Interviewer: The starting design is a nanobody against the Aeromonas flagellar protein FliT, with both chains numbered sequentially.

Target: MTMAATSLVITDLASQLAANTDLLQHAVNNTDLTEATQLMSERTGILQQIVHISNHLPSPMSADIKGALQQLVEHYLPIEQRLQVQARQQQAEVADQLAKLQRGSKASYAYQRHARN

Nanobody: QVKLQESGGGLVQPGESLTLSCAVSVRSFAGFVLGWYRQAPGKQREMVASINAIGITEYLDSVKGRFTVSRDNTKNTVKLQMNSLKPEDTAIYYCNAYYYSRTRRYDYWGQGTQVTVSS

Modelled complex:
Amino acid sequence: MTMAATSLVITDLASQLAANTDLLQHAVNNTDLTEATQLMSERTGILQQIVHISNHLPSPMSADIKGALQQLVEHYLPIEQRLQVQARQQQAEVADQLAKLQRGSKASYAYQRHARN
Amino acid sequence: QVKLQESGGGLVQPGESLTLSCAVSVRSFAGFVLGWYRQAPGKQREMVASINAIGITEYLDSVKGRFTVSRDNTKNTVKLQMNSLKPEDTAIYYCNAYYYSRTRRYDYWGQGTQVTVSS
Repeated sequence: MTMAATSLVITDLASQLAANTDLLQHAVNNTDLTEATQLMSERTGILQQIVHISNHLPSPMSADIKGALQQLVEHYLPIEQRLQVQARQQQAEVADQLAKLQRGSKASYAYQRHARN
Repeated sequence: QVKLQESGGGLVQPGESLTLSCAVSVRSFAGFVLGWYRQAPGKQREMVASINAIGITEYLDSVKGRFTVSRDNTKNTVKLQMNSLKPEDTAIYYCNAYYYSRTRRYDYWGQGTQVTVSS
């Protein structure tokens, strides 16, 4: 009967983070910038709630609640690091594509100058 | 559509064990929070055990140490191992699964399976 409300909130936030992670991975893989931006905003909100709960527990945490928070951090820290690497890789791919378009434009401009000569 | 199908209920004597199983028909099982609830006659439904997407478990105080919830993401199942059963554990046990799509929560319930522990 008496599951701690804080423990249930932590479980719910972990579920929200799991769902967000799956959707964000899909959006990044498909280069859906609008979706990825929305999901990152939602993710920040979820993470802020986790930090808030961690900082505002008014009594000594039970071992169960402390353990749940530790598991959450241990699980999602490497995922967050991986998403940052993936975002950098995606940014580099876009930059490469822009550089290729820029080189094509420079080549076209150089060709036009050469042809005038 | 998500469908939940429970199995493993029955009549047992005090001190015996049962394993409940719930099959969840869904394309993406890993993101669900899975749980077992129970309802005895004349009482409100209560959460017995839950397990989230990363394996964090929660238990009703009166079943801690006797019941173990587990999930198998390859078989899309959640199980409840119930040891040292007592007459007080007599109830209809329901499988619950929920997930988020963006900020919306979606809950699904099984039909329930009867567990009776003789007095």

How does it sit?

Designer: Against the target's helices. In CDR2, I54 and I56 lie on the stretch from target A68 to Y76, while N52 and E58 meet target T11 and S7. In CDR3, Y100 and R105 engage target D12, and R102 pairs with target E35. Every structure and change in binding here is computed, not measured. Each variant is compared with the best design so far, the reference.

Interviewer: Take I54F, I56V, Y98W and R102T. I54 rests on target L72, H75 and Y76, I56 on A68 and Q71; Y98 grazes T11, D12 and S15, and R102 bridges to E35. Where does this variant stand?

Designer: Behind the reference in predicted binding. No reliable pose emerges, so I can't single out a swap.

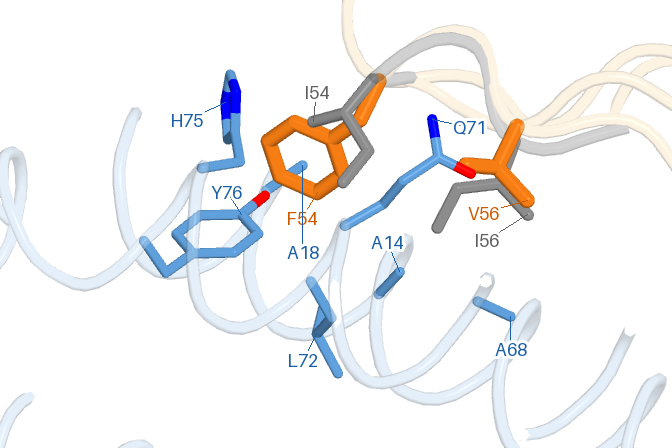
I54F and I56V, overlaid on the earlier pose near target A68, Q71, L72, H75 and Y76, with old side chains gray, new ones orange and target residues blue. Throughout, dashed lines are the polar contacts of just the one model drawn; the text goes by what most predictions agree on, which may be fewer bonds.

Interviewer: V33L, I56L, Y100G and R105T: help or hindrance? CDR1's V33 brushes target T11 and S15, I56 meets A68 and Q71, and Y100 and R105 hold D12.

Designer: A predicted hindrance, with the placement uncertain. Removing both partners of target D12 may contribute.

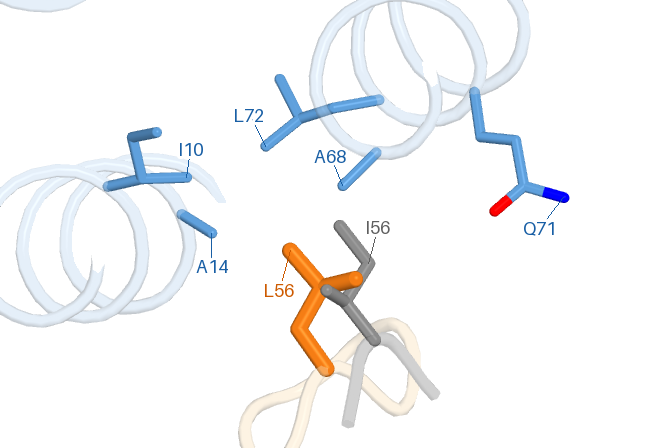
I56L near target A68, Q71 and L72.

Interviewer: E58 hydrogen-bonds to target S7. Does E58K compromise recognition?

Designer: Yes, it's predicted to, and no dependable pose remains. A long, positive side chain may suit this spot poorly.

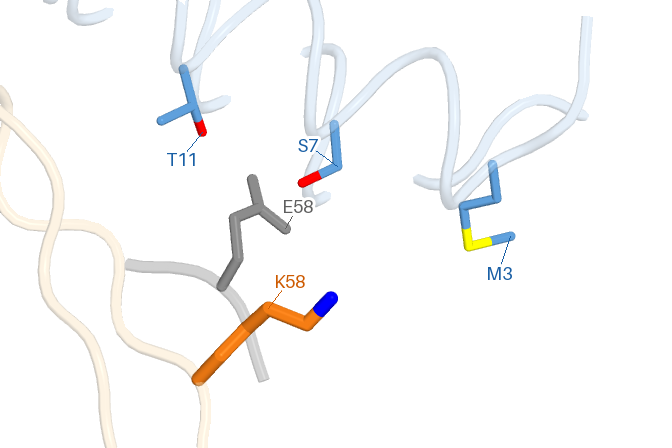
E58K near target M3, S7 and T11.

Interviewer: How does E58V with Y98Q compare? That replaces the same bond to target S7 and the lightly touching tyrosine.

Designer: Level with the reference in the predictions, so neither is kept. V58 rests against target S7 and Q98 skims S15, suggesting the hydrogen bond is dispensable.

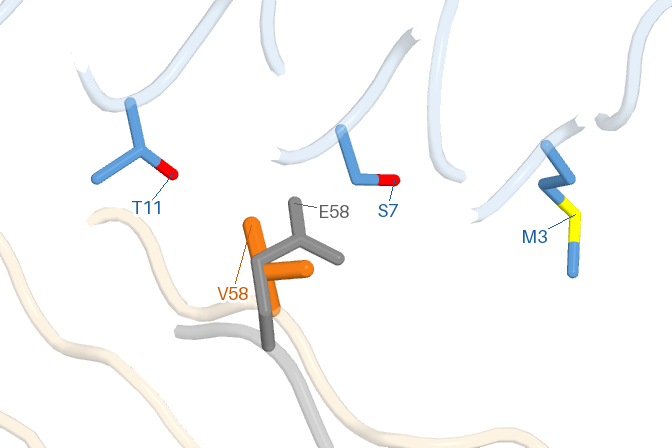
E58V near target M3, S7 and T11.

Interviewer: G31 in CDR1 hardly reaches target S15. Your verdict on G31I?

Designer: Neither help nor hindrance, as modelled. I31 reaches target A18, A19 and D22, but Y100 loses D12, perhaps cancelling the gain. It isn't kept.

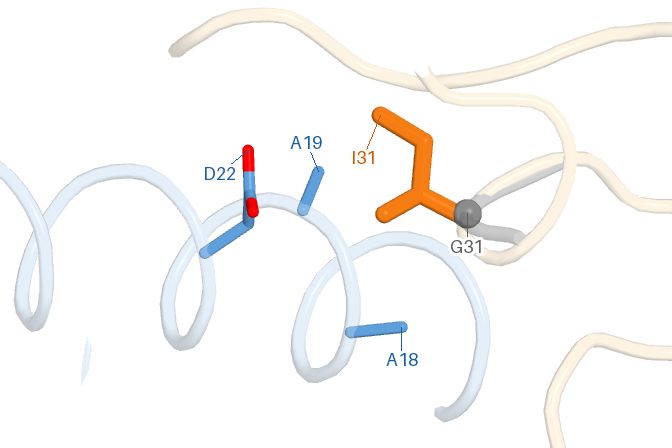
G31I near target A18, A19 and D22.

Interviewer: N52 lies against target T11, and CDR3's S101 has no lasting contact. Do N52V and S101Y compromise recognition?

Designer: No, predicted recognition improves, and this becomes the reference. V52 stays on target T11, while Y101 and R102 reach L23. I56 gains target L72, though I54 loses Y76. Covering more nonpolar surface plausibly helps, but the swaps share the credit.

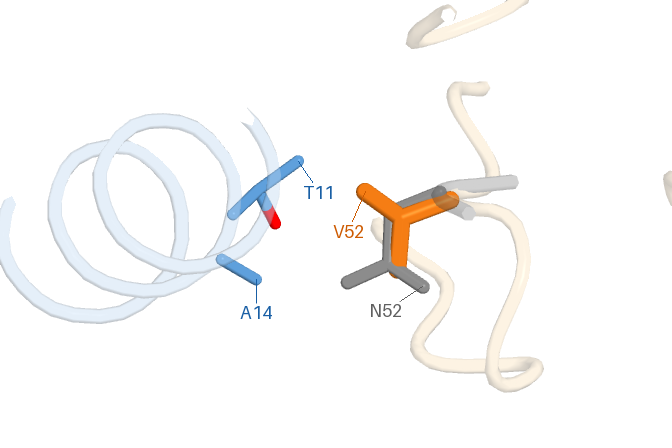
N52V near target T11 and A14.

Interviewer: Next, V52T, I56V, E58D and Y98K. V52 touches target T11 and I56 touches A68, Q71 and L72; E58 bonds to S7, and Y98 now to D12. Where does that land?

Designer: Far behind, by prediction, without a trustworthy pose. Reduced nonpolar packing from CDR2 is one possible cause.

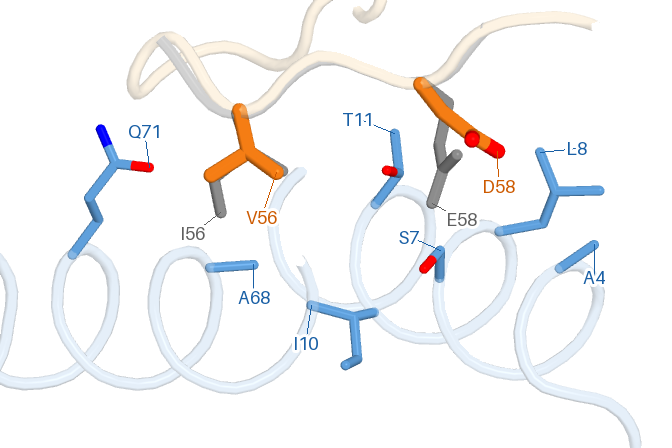
I56V and E58D, overlaid on the earlier pose near target S7, T11, A68 and Q71.

Interviewer: I54 leans on target L72 and H75. Does I54V help or hinder?

Designer: It's expected to hinder. V54 keeps target H75 and makes a backbone hydrogen bond to Q71, but loses L72. I56 also loses target Q71, and R105 its salt bridge to D12. Isoleucine's extra carbon probably helps seat the loop.

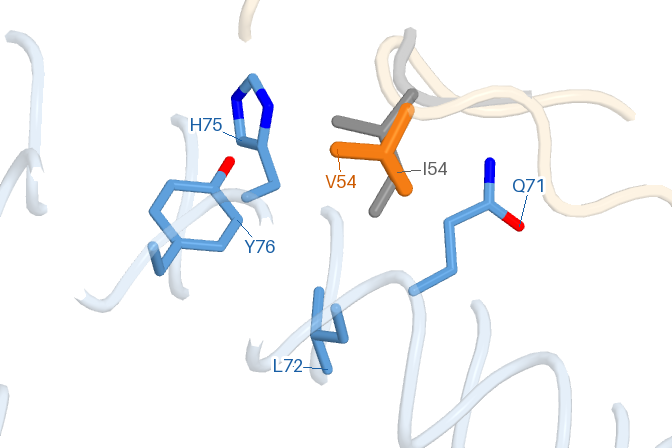
I54V near target Q71, L72, H75 and Y76.

Interviewer: Do S50R, I56L, Y98L and Y101A compromise recognition? CDR2's S50 grazes target T11, I56 covers A68, Q71 and L72, Y98 bonds to D12, and Y101 touches L23.

Designer: Yes, in the predictions. R50 only brushes target L8 and T11, L56 keeps just A68, and L98 and A101 make no stable contact. Y99 gains target A19, but R105 loses D12. The combined losses likely explain it.

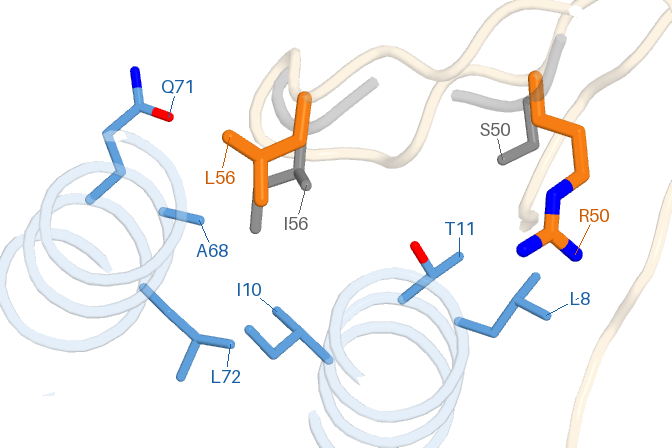
I56L and S50R near target L8, T11, A68, Q71 and L72.

Interviewer: Where do A30M, V33I, E58I and Y101V leave us? CDR1's A30 has no regular partner, V33 sits on target T11 and S15, E58 on S7, and Y101 on L23.

Designer: Behind the reference in modelled binding. The pose is too uncertain for contacts to explain why.

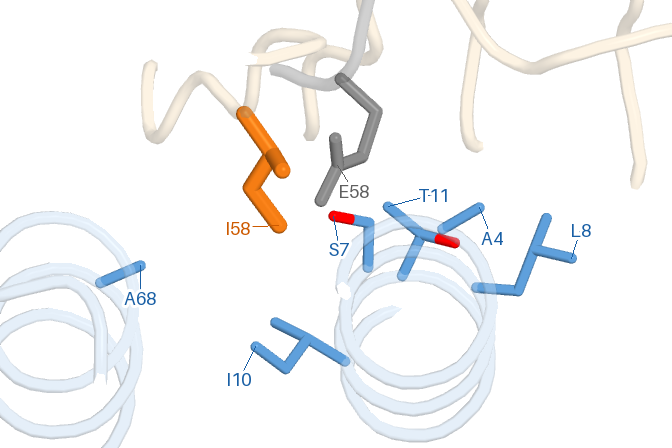
E58I near target S7, L8 and T11.

Interviewer: R102 touches target L23 and L39 and forms salt bridges with E35 and E42. What's your verdict on R102H?

Designer: A large predicted help, and the new reference. H102 hydrogen-bonds to both glutamates and nestles against target Q38, L39 and E42. Elsewhere, S28 gains a bond to target D22 and I54 gains Q71 and Y76, while V52 and I56 shed contacts. I infer that a compact ring fits better than a flexible arginine while still serving the acids.

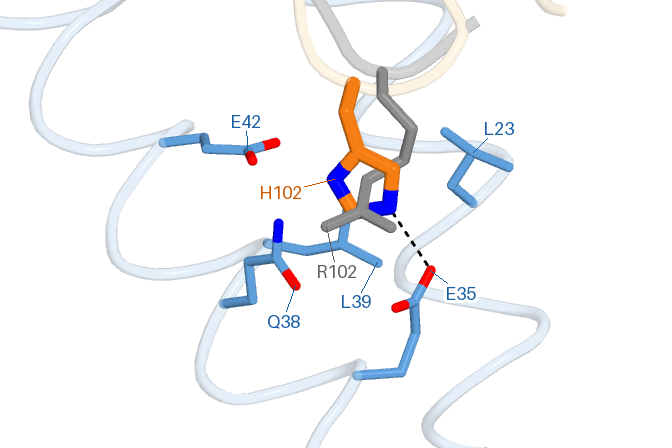
R102H near target L23, E35, Q38, L39 and E42.

Interviewer: Now G31I, V33P, E58A and Y106S. G31 skims target S15, A18, A19 and D22, V33 touches S15, E58 bonds to S7 and T11, and CDR3's Y106 has no steady partner. Does recognition suffer?

Designer: No, it's predicted to improve, so all four carry forward. I31 meets target D22, P33 keeps S15, A58 lies on S7 and L8, and S106 stays free. Framework M47 gains target L8, V52 regains T11 and I56 regains L72, though S28 loses D22 and Y99 loses L23. Small alanine may allow a closer approach, but no swap is isolated here.

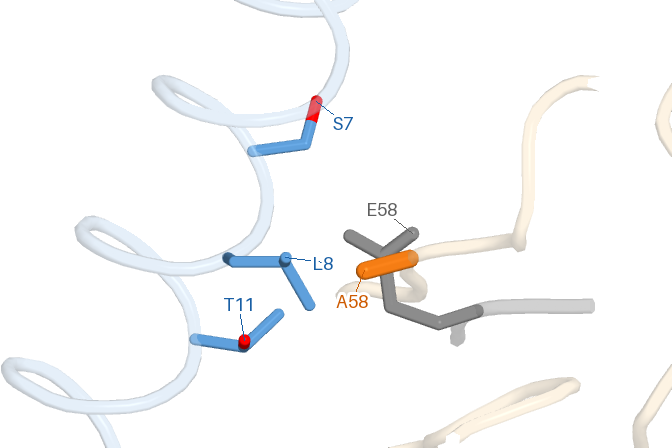
E58A near target S7, L8 and T11.

Interviewer: T103 in CDR3 touches target E42. Where does T103L stand?

Designer: Level, as computed, so T103 stays. Leucine adds target I46 while V52 loses A14, possibly an even trade.

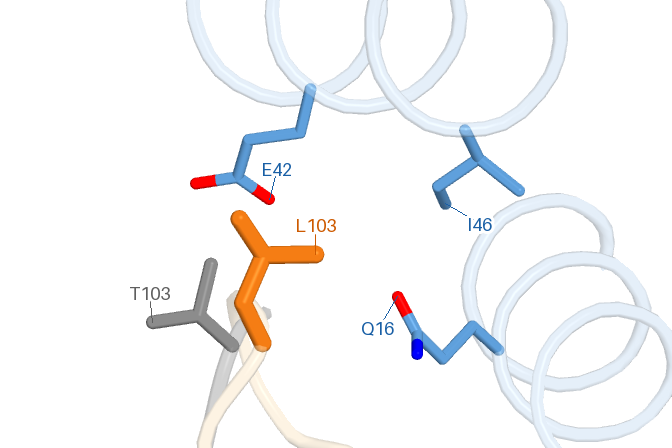
T103L near target Q16, E42 and I46.

Interviewer: I31 rests on target D22. Is I31L a help or a hindrance?

Designer: Neither, by prediction, and I31 stays. Leucine keeps that contact. I56 gains target Q71, while V52 loses A14 and Y99 its bond to D22. Branching seems unimportant at 31.

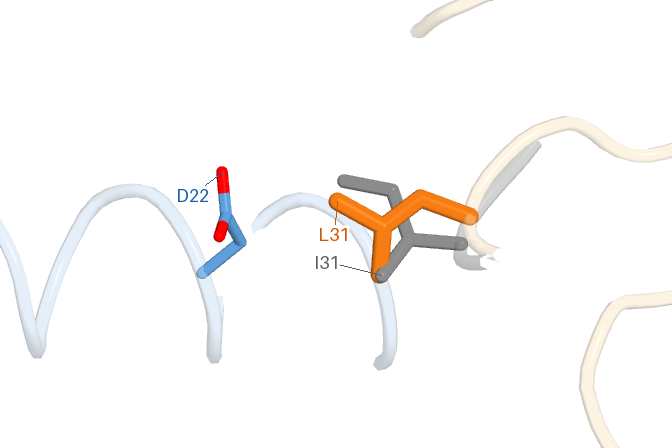
I31L beside target D22.

Interviewer: Y98 now lies against target S15 and hydrogen-bonds to it. Does Y98H compromise recognition?

Designer: No, predicted recognition is unaffected, and the reference stands. Histidine preserves both interactions, and I56 gains target Q71. Either polar ring apparently serves.

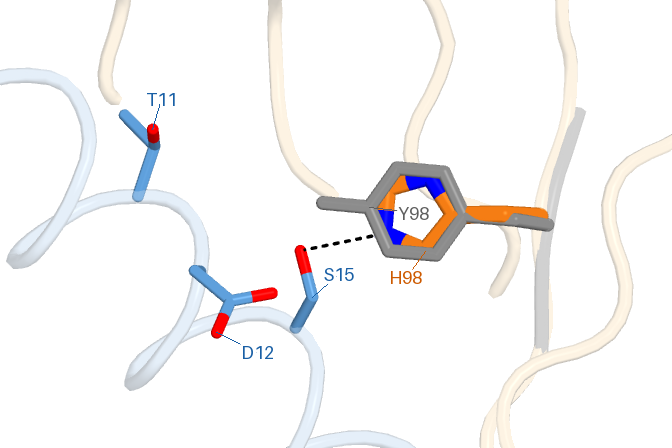
Y98H near target T11, D12 and S15.

Interviewer: How about I56M, Y98L, Y100H and T103V? I56 touches target A68 and L72, Y98 bonds to S15, Y100 bonds to D12 while covering S15 and Q16, and T103 meets E42.

Designer: Far behind in predicted binding, with no credible pose. Disturbing both tyrosines could matter, though the other swaps may too.

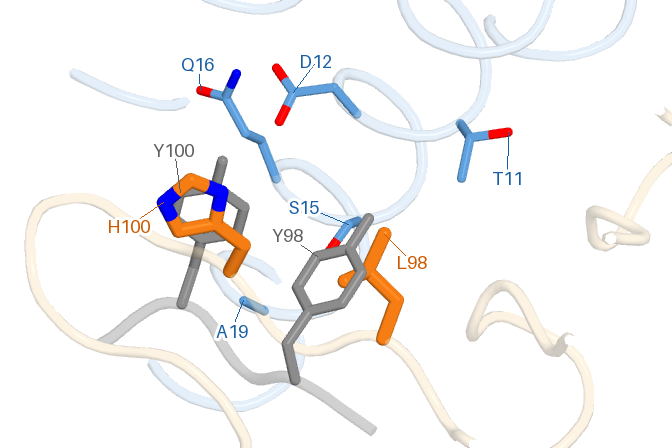
Y100H and Y98L near target D12, S15 and Q16.

Interviewer: And your verdict on Y98D with Y100W, replacing those same tyrosines on target D12, S15 and Q16?

Designer: A large predicted hindrance. Neither new residue holds a contact. Y101 picks up target Q16, A19 and N20, while M47, V52 and A58 lose L8, A14 and S7. Aspartate near acidic target D12, or tryptophan's bulk, may displace the binder.

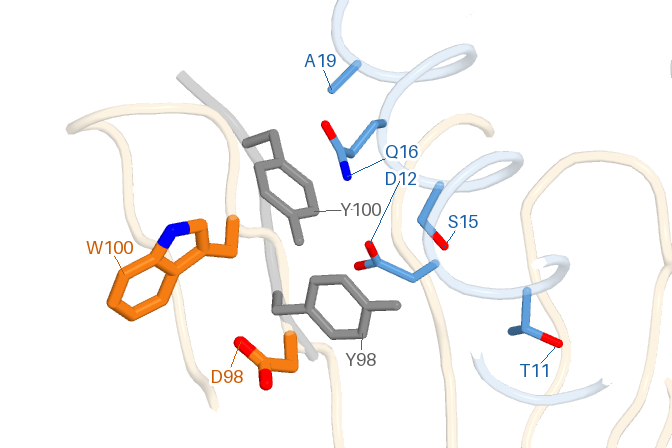
Y100W and Y98D near target D12, S15 and Q16.

Interviewer: Which design comes out best overall?

Designer: The one carrying G31I, V33P, N52V, E58A, S101Y, R102H and Y106S. Its predicted binding is far better than the start's, with a confidently modelled interface.

Sequence: QVKLQESGGGLVQPGESLTLSCAVSVRSFAIFPLGWYRQAPGKQREMVASIVAIGITAYLDSVKGRFTVSRDNTKNTVKLQMNSLKPEDTAIYYCNAYYYYHTRRSDYWGQGTQVTVSS

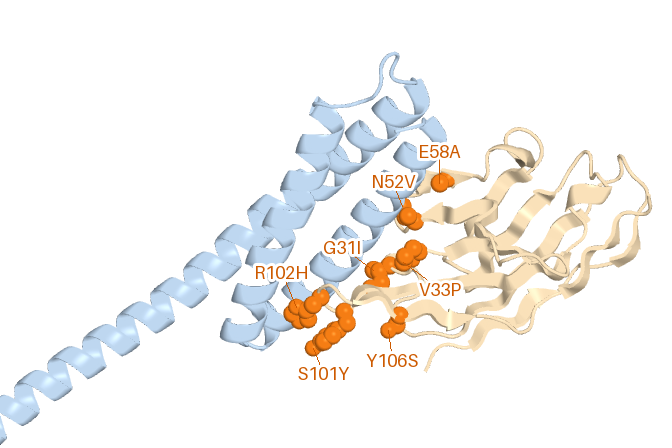
The final complex, with the target pale blue, the binder pale orange and side chains that differ from the start as orange spheres.

Interviewer: What does this target want from a binder?

Designer: The predictions favor histidine at binder position 102, facing target E35, Q38, L39 and E42, and isoleucine at 54, against L72, H75 and Y76. Those have the clearest single-swap support. They also favor nonpolar V52, I56 and A58, Y101 on target L23, a polar ring at 98 on S15, and Y100 with R105 on D12, though that evidence mostly comes from grouped swaps. Positions 31 and 103 tolerate some variation. Avoid lysine at 58 and valine at 54, and be wary of replacing I56 or Y100: every variant that does so falls behind, although always alongside other swaps.